The target was a NIPSNAP domain-containing protein from a Chloroflexota bacterium, possibly just one domain of it. Its binding site lay where a group of helices met the strands of a sheet.

Target sequence: MAIVHRRTFFGKPGEGDKIIALLKQGEKLFIKFGMKYKARILSDYNSGRTDRIIWEWEVSSLGQLDADMEKAMKDPKAGAEFGAWFGKLTPLITHAEVDNLAVK

The binder was a 126-residue nanobody, numbered sequentially here rather than by an antibody scheme.

Starting nanobody: QVQLQESGGGLVAAGGSLRLSCAASGNTSPIYAWGWYRQAPGKERELVASIGVLGELNYADSVKGRFTISRDNAKNTVYLAMASLKPEDTAVYYCAARETVSFSGSHIKESEYDYWGQGTQVTVSS

The two are predicted to dock like this:
Amino acid sequence: MAIVHRRTFFGKPGEGDKIIALLKQGEKLFIKFGMKYKARILSDYNSGRTDRIIWEWEVSSLGQLDADMEKAMKDPKAGAEFGAWFGKLTPLITHAEVDNLAVK
Amino acid sequence: QVQLQESGGGLVAAGGSLRLSCAASGNTSPIYAWGWYRQAPGKERELVASIGVLGELNYADSVKGRFTISRDNAKNTVYLAMASLKPEDTAVYYCAARETVSFSGSHIKESEYDYWGQGTQVTVSS
């Protein structure tokens, strides 16, 4: 059963394009440290939800997703690079929401 | 030796507000996720709210719209703003902290938090 891990970033006004760029960099960073999932980045299309950016990953198990991240973060290079990436992203958003959705 | 210290509990009339705080000290790594739990007499401890490193918010259905979790990373502190309090909110409130990054954004299981506070009593009178 596939699970869609959806993360919605609620961007500060005008920050949507920067968030998209950072998510694209983040996808490469995750792949570099062994975390390659089917992913997509979505933005609003005429629904009035400006600067909300959705990042979806298709995973087989949430437990494996968290285990993969924990393993990656034990590498000091990964810790430094993910930390820097988190630091660039968090000032652009007010918060995030996560939905984990089963594919039927 | 990480310690979490809750404050801000007390007695308040129904419909009132309280703001809980929890400060961490002694941690050698950043706190990646915070949670607030509560335990009423005769009930199991339950999640109230959690907040992750990227601002990932989770709320129990019973408090959504009334409670707000927030964090101040510079002060190593998590907050729980509680409004429109009901007698059913009466419980001991515990803060919890996790140093391990969790990316799934699902409910961090109670067993996955690394550190726990001593608890602060919130009593809502009818």
């Amino acid at each position: 059963m596939a699970i869609v891990h959806r993360r919605t970033f609620f961007g500060k006004p005008g920050e949507g394009d920067k968030i998209i760029a950072l998510l694209k960099q983040g996808e490469k960073l995750f792949i570099k440290f062994g975390m390659k999932y089917k992913a997509r980045i979505l933005s609003d299309y005429n629904s009035g939800r400006t600067d909300r950016i959705i990042w979806e990953w298709e995973v087989s198990s949430l437990g494996q997703l968290d285990a993969d991240m924990e393993k990656a973060m034990k590498d000091p290079k990964a810790g430094a690079e993910f930390g820097a990436w988190f630091g660039k992203l968090t000032p652009l958003i007010t918060h995030a929401e996560v939905d984990n959705l089963a594919v039927k | 030796q990480v310690q979490l210290q809750e404050s801000g509990g007390g007695l308040v009339a129904a419909g009132g507000s309280l703001r809980l705080s929890c400060a961490a000290s002694g941690n050698t790594s950043p706190i990646y996720a915070w949670g607030w739990y509560r335990q009423a007499p005769g009930k199991e401890r339950e999640l109230v709210a959690s907040i992750g490193v990227l601002g990932e918010l989770n709320y129990a259905d019973s408090v959504k719209g009334r409670f707000t979790i927030s964090r101040d990373n510079a002060k190593n502190t998590v907050y729980l703003a509680m409004a429109s309090l009901k007698p059913e909110d009466t419980a001991v409130y515990y803060c919890a902290a996790r140093e391990t990054v969790s990316f799934s954004g699902s409910h961090i299981k109670e067993s996955e938090y690394d550190y726990w506070g001593q608890g602060t009593q919130v009593t809502v009178s009818s």

Every structure and binding effect below was predicted by computer, and none was measured.

At the start, the nanobody's CDR2 residues G55 and L57 made backbone hydrogen bonds with target A96, while E56 formed a salt bridge with target R7. In CDR3, F103 sat among the target's R7, F30, W57 and M69.

The first variant paired S102K with S104M in CDR3, which made the predicted binding far worse. S102 had only grazed target D66, but S104 had hydrogen-bonded to target H5, D66 and N100. The variant could not be placed reliably, so its contacts were unknown. The longer side chains may have crowded the site, and the starting design stayed.

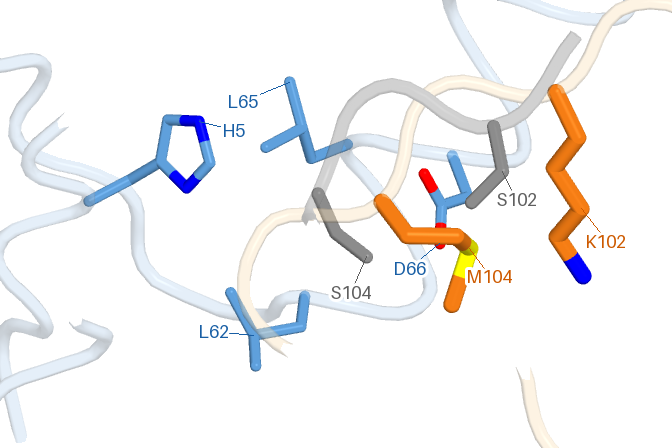
S102K and S104M overlaid on the earlier pose near target H5, L62 and D66, with old side chains gray, new ones orange and target residues blue. These views use one predicted model apiece and draw its polar contacts as dashes; the text counts only contacts that most of the models share.

The binder with E56D and F103S was a weaker predicted hit than the starting design. D56 kept the salt bridge to target R7, but S103 gave up the ring's contacts and sat by target L65 and D66. The pose shifted, and CDR2 lost its contacts with target F86 and H95. Losing an aromatic anchor was a plausible cause, though neither swap was tested alone.

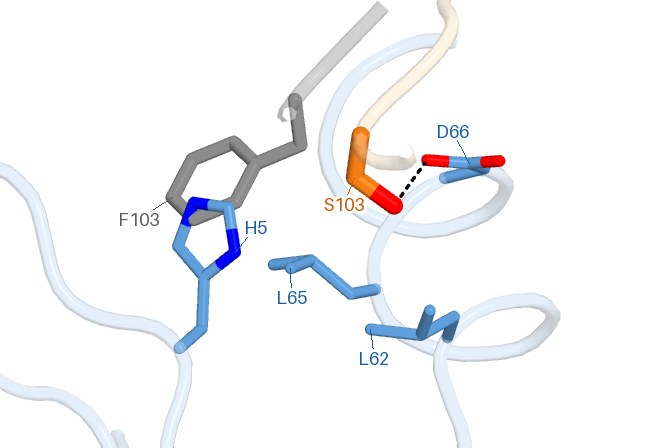
F103S near target L65 and D66, with the old binder overlaid on the new pose.

With S104T, the modelled association seemed to hold. Threonine still rested against target L62 but lost serine's hydrogen bonds, while the binder's L54 picked up a contact with target R7. Those bonds were apparently dispensable here, but with no clear gain, serine stayed.

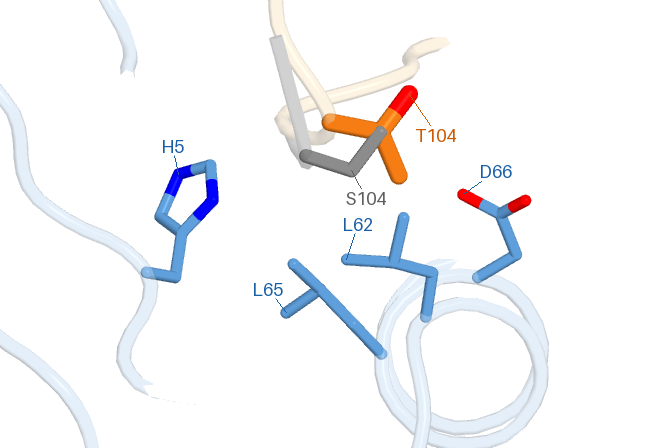
S104T beside target H5, L62, L65 and D66.

Following G55L in CDR2, the binder was predicted to bind far more tightly. Glycine had offered only its backbone bond to target A96. Leucine kept that bond and added a side chain against target T90, I93 and H95, probably covering nonpolar surface that glycine had left bare. This became the best design so far.

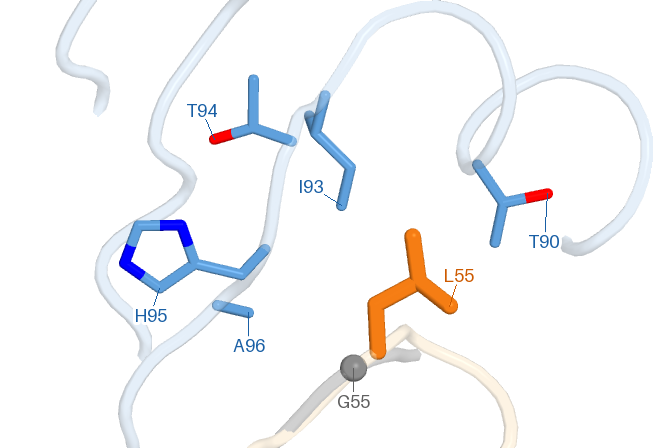
G55L next to target T90, I93, H95 and A96.

Swapping in F103W gave a stronger predicted binder. Tryptophan kept phenylalanine's contacts with target R7, F30, W57 and M69, and also reached target W55, L65 and W85. The larger ring seemed to fill this hydrophobic, aromatic pocket more completely. It was carried forward alongside L55.

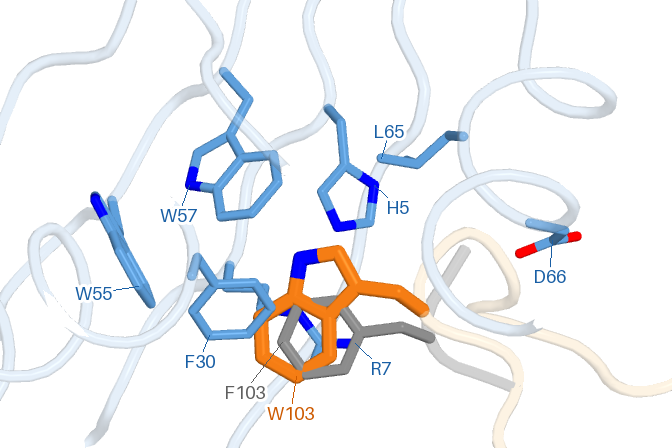
F103W among target R7, F30, W55, W57 and L65.

L54M in CDR2 made the computed binding worse than that of the best design so far. Both side chains touched target F9, W85, F86 and L89, so the contacts did not explain the drop. Methionine's greater flexibility may have cost something, and leucine stayed.

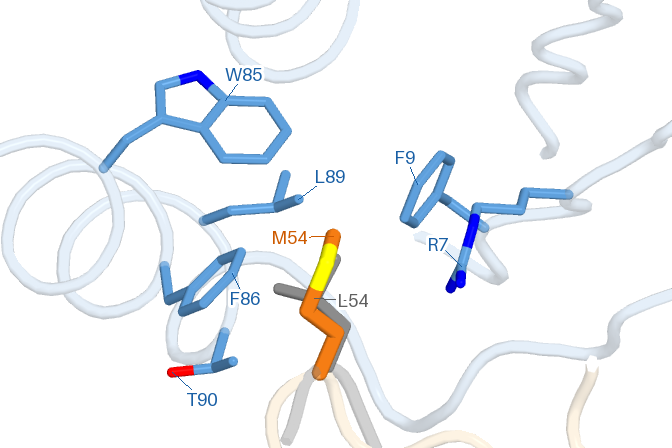
L54M beside target F9, W85, F86 and L89.

The binder with L55R came out as a weaker predicted hit. Arginine kept the bond to target A96 and the contact with H95, but traded leucine's nonpolar contacts at T90 and I93 for hydrogen bonds to their backbones. It also brought a positive charge near target K12. Repulsion and poorer packing probably outweighed the new bonds, and the swap was dropped.

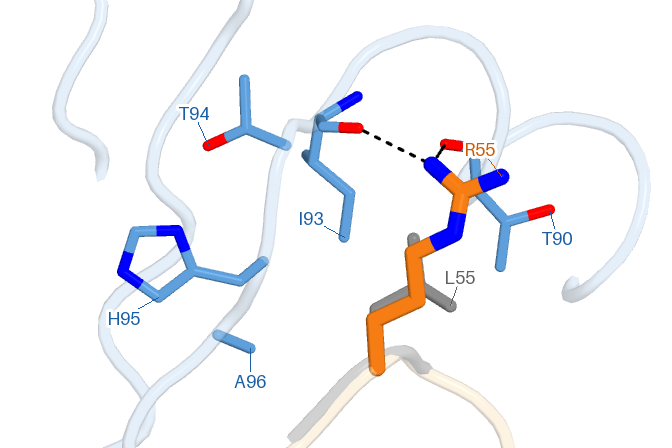
L55R near target T90, I93, H95 and A96.

With L57T and S104N together, the predicted association was about unchanged. T57 retained the backbone bond to target A96 but no longer leaned on H95. N104 hydrogen-bonded to target N100 while losing serine's contacts with L62 and D66. Elsewhere, binder W103 gained a contact with target F86, so gains may have offset losses. Neither swap was kept.

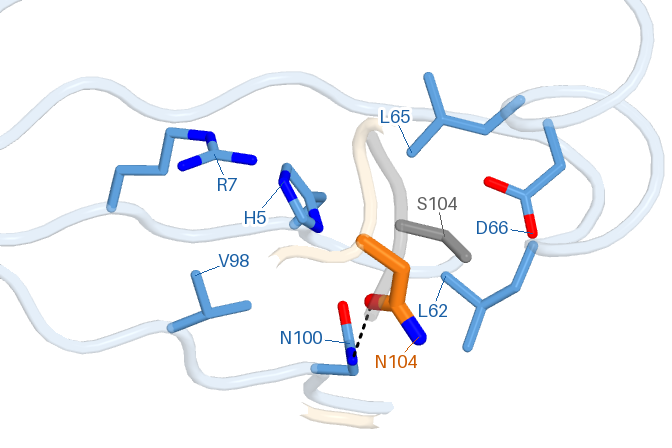
S104N near target L62, D66 and N100.

Following E56L and S106W, the binder was expected to bind far less tightly. E56 had supplied the salt bridge to target R7, and both it and CDR3's S106 had touched target V98. No dependable model of the new complex emerged. The lost charge, the added bulk or both could have been responsible, and the pair was discarded.

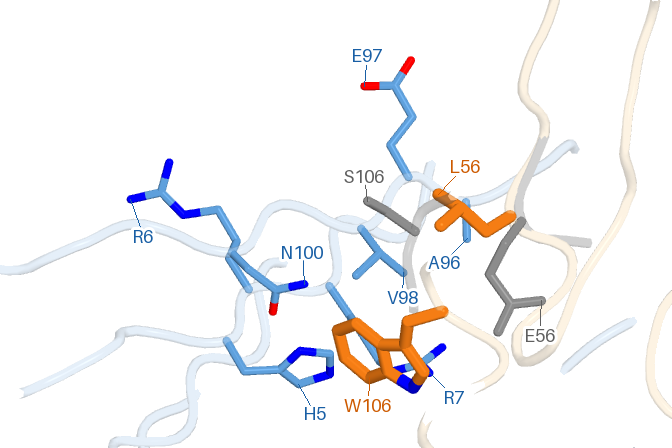
E56L and S106W overlaid on the earlier pose near target R7, V98 and N100.

Swapping in L54E left a much weaker predicted binder. Glutamate formed a salt bridge with target R7 and still touched F9, F86 and L89, but lost W85. Binder W103 also exchanged its contact with target W55 for one with F86. The salt bridge probably could not repay the cost of burying a charge among hydrophobic side chains, so L54 stayed.

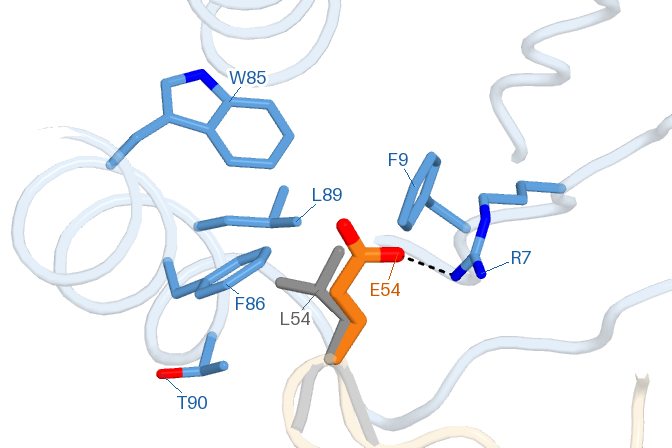
L54E among target R7, F9, W85, F86 and L89.

P30S in CDR1, together with S106P, made the predicted binding better. Binder position 30 had no lasting contact with the target either way, and P106 rested on target V98 just as serine had. The contacts therefore offered no explanation. Proline may have stiffened CDR3 in a useful shape, but neither swap was isolated. Both went into the best design so far.

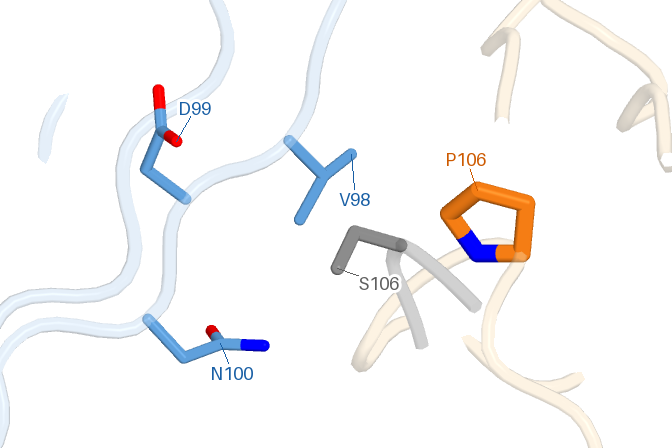
S106P beside target V98, D99 and N100.

The binder with V53T in CDR2 was a weaker predicted hit than that design. Both residues lay against target F86. Threonine is nearly valine's shape but has a hydroxyl in place of a methyl, which probably suited the nonpolar ring less well. Valine stayed.

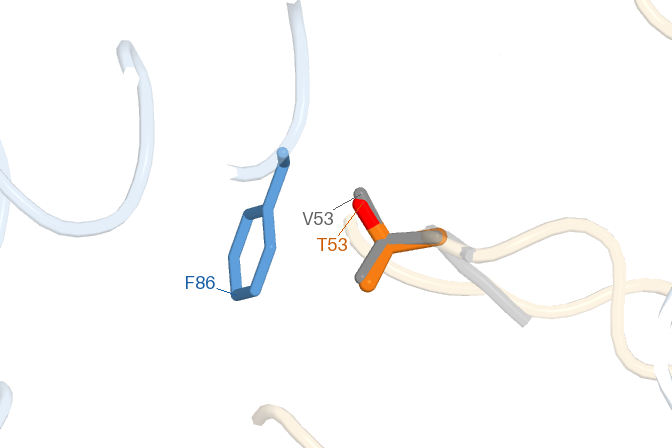
V53T next to target F86.

With L54N and W103A, the modelled association deteriorated sharply. Leucine had covered the target's patch around F9 and F86, and tryptophan had filled the pocket around F30 and W57. The variant had no trustworthy placement. Removing both hydrophobic anchors probably left too little to hold it, though their shares could not be separated. Both original residues stayed.

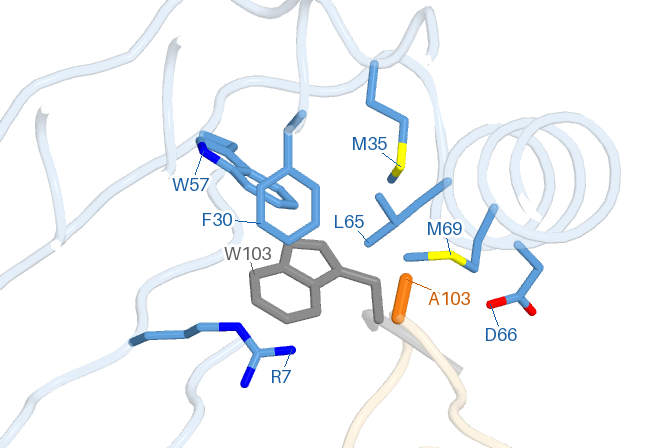
W103A near target R7, F30, W57, L65 and M69.

Following L54F and W103Y, the binder was predicted to bind far less tightly. F54 touched only target F86, while Y103 lay against M69 and kept backbone bonds to R7 and D66. The binder's V53, L55 and V101 lost contacts too. Aromatic character alone apparently did not ensure a fit, though either swap could have unsettled the interface. The pair was dropped.

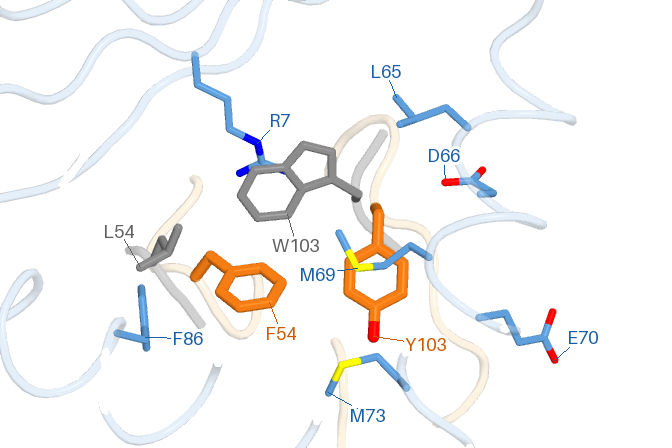
L54F and W103Y near target R7, D66, M69 and F86.

Swapping in W34Y and L57I produced a weaker predicted binder. Position 34 in CDR1 made no steady contact with the target before or after, and I57 matched leucine's contacts with target H95 and A96. Binder W103 did lose touch with target W85, hinting at an indirect effect, but the cause was unclear. Neither swap was carried forward.

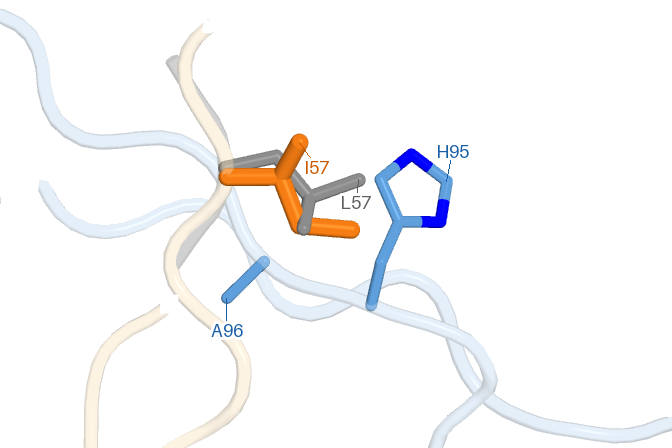
L57I beside target H95 and A96.

S104K made the computed binding worse. Lysine stayed against target L62 and formed a salt bridge with D66, but serine's hydrogen bonds disappeared, as did binder W103's backbone bond to D66. Binder H107 gained contacts with target V98. Since threonine had shed those serine bonds without penalty, lysine's length or charge more likely disturbed the loop. Serine stayed.

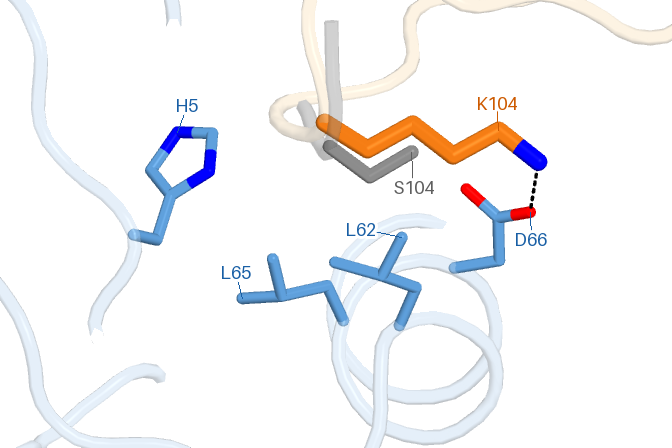
S104K near target L62, L65 and D66.

The binder with S102H and P106T was a weaker predicted hit. H102 only brushed target D66, as serine had, while T106 lost proline's contact with target V98 and just skimmed N100. That was consistent with a useful role for proline, although histidine could also have contributed. Neither swap was kept.

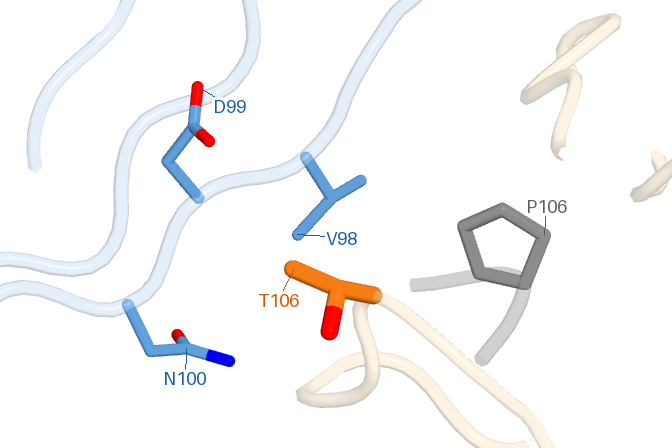
P106T near target V98 and N100, with the old binder overlaid on the new pose.

The best design overall carried P30S, G55L, F103W and S106P. It was predicted to bind far better than the starting nanobody, with a confidently modelled interface.

Final nanobody: QVQLQESGGGLVAAGGSLRLSCAASGNTSSIYAWGWYRQAPGKERELVASIGVLLELNYADSVKGRFTISRDNAKNTVYLAMASLKPEDTAVYYCAARETVSWSGPHIKESEYDYWGQGTQVTVSS

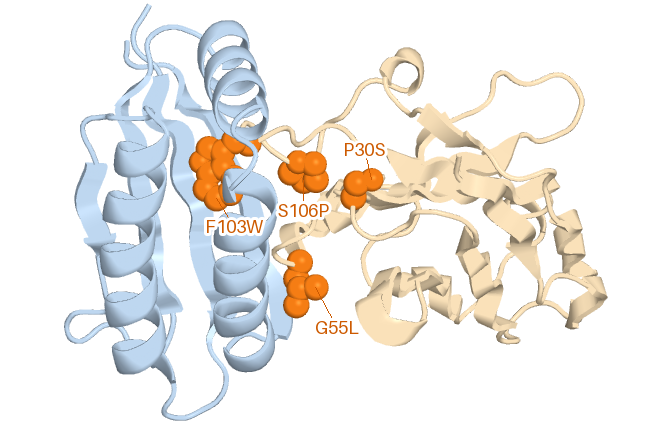
The whole final complex, with the target pale blue, the binder pale orange and the side chains that differ from the start as orange spheres.

For this target, the predictions favored well-fitted hydrophobic side chains in both CDR2 and CDR3. Binder position 103 did best with tryptophan, in the pocket lined by target F30, W55, W57, L65, M69 and W85. Leucine was preferred at 54, against target F9, W85, F86 and L89, and at 55, against target T90, I93 and H95. Valine suited 53, beside target F86.

Around those anchors, the favored design kept backbone bonds from 55 and 57 to target A96, an acidic residue at 56 facing target R7, and a small polar residue at 104. Proline at 106 was favored too, though only shown to help together with P30S.

The predictions argued against charge at 54 or 55, a hydroxyl at 53, long side chains at 104 and, from paired swaps only, small residues at 103. New salt bridges from 54 and 104 both came with weaker predicted binding, so preserving the hydrophobic fit appeared to matter more than adding a charged contact.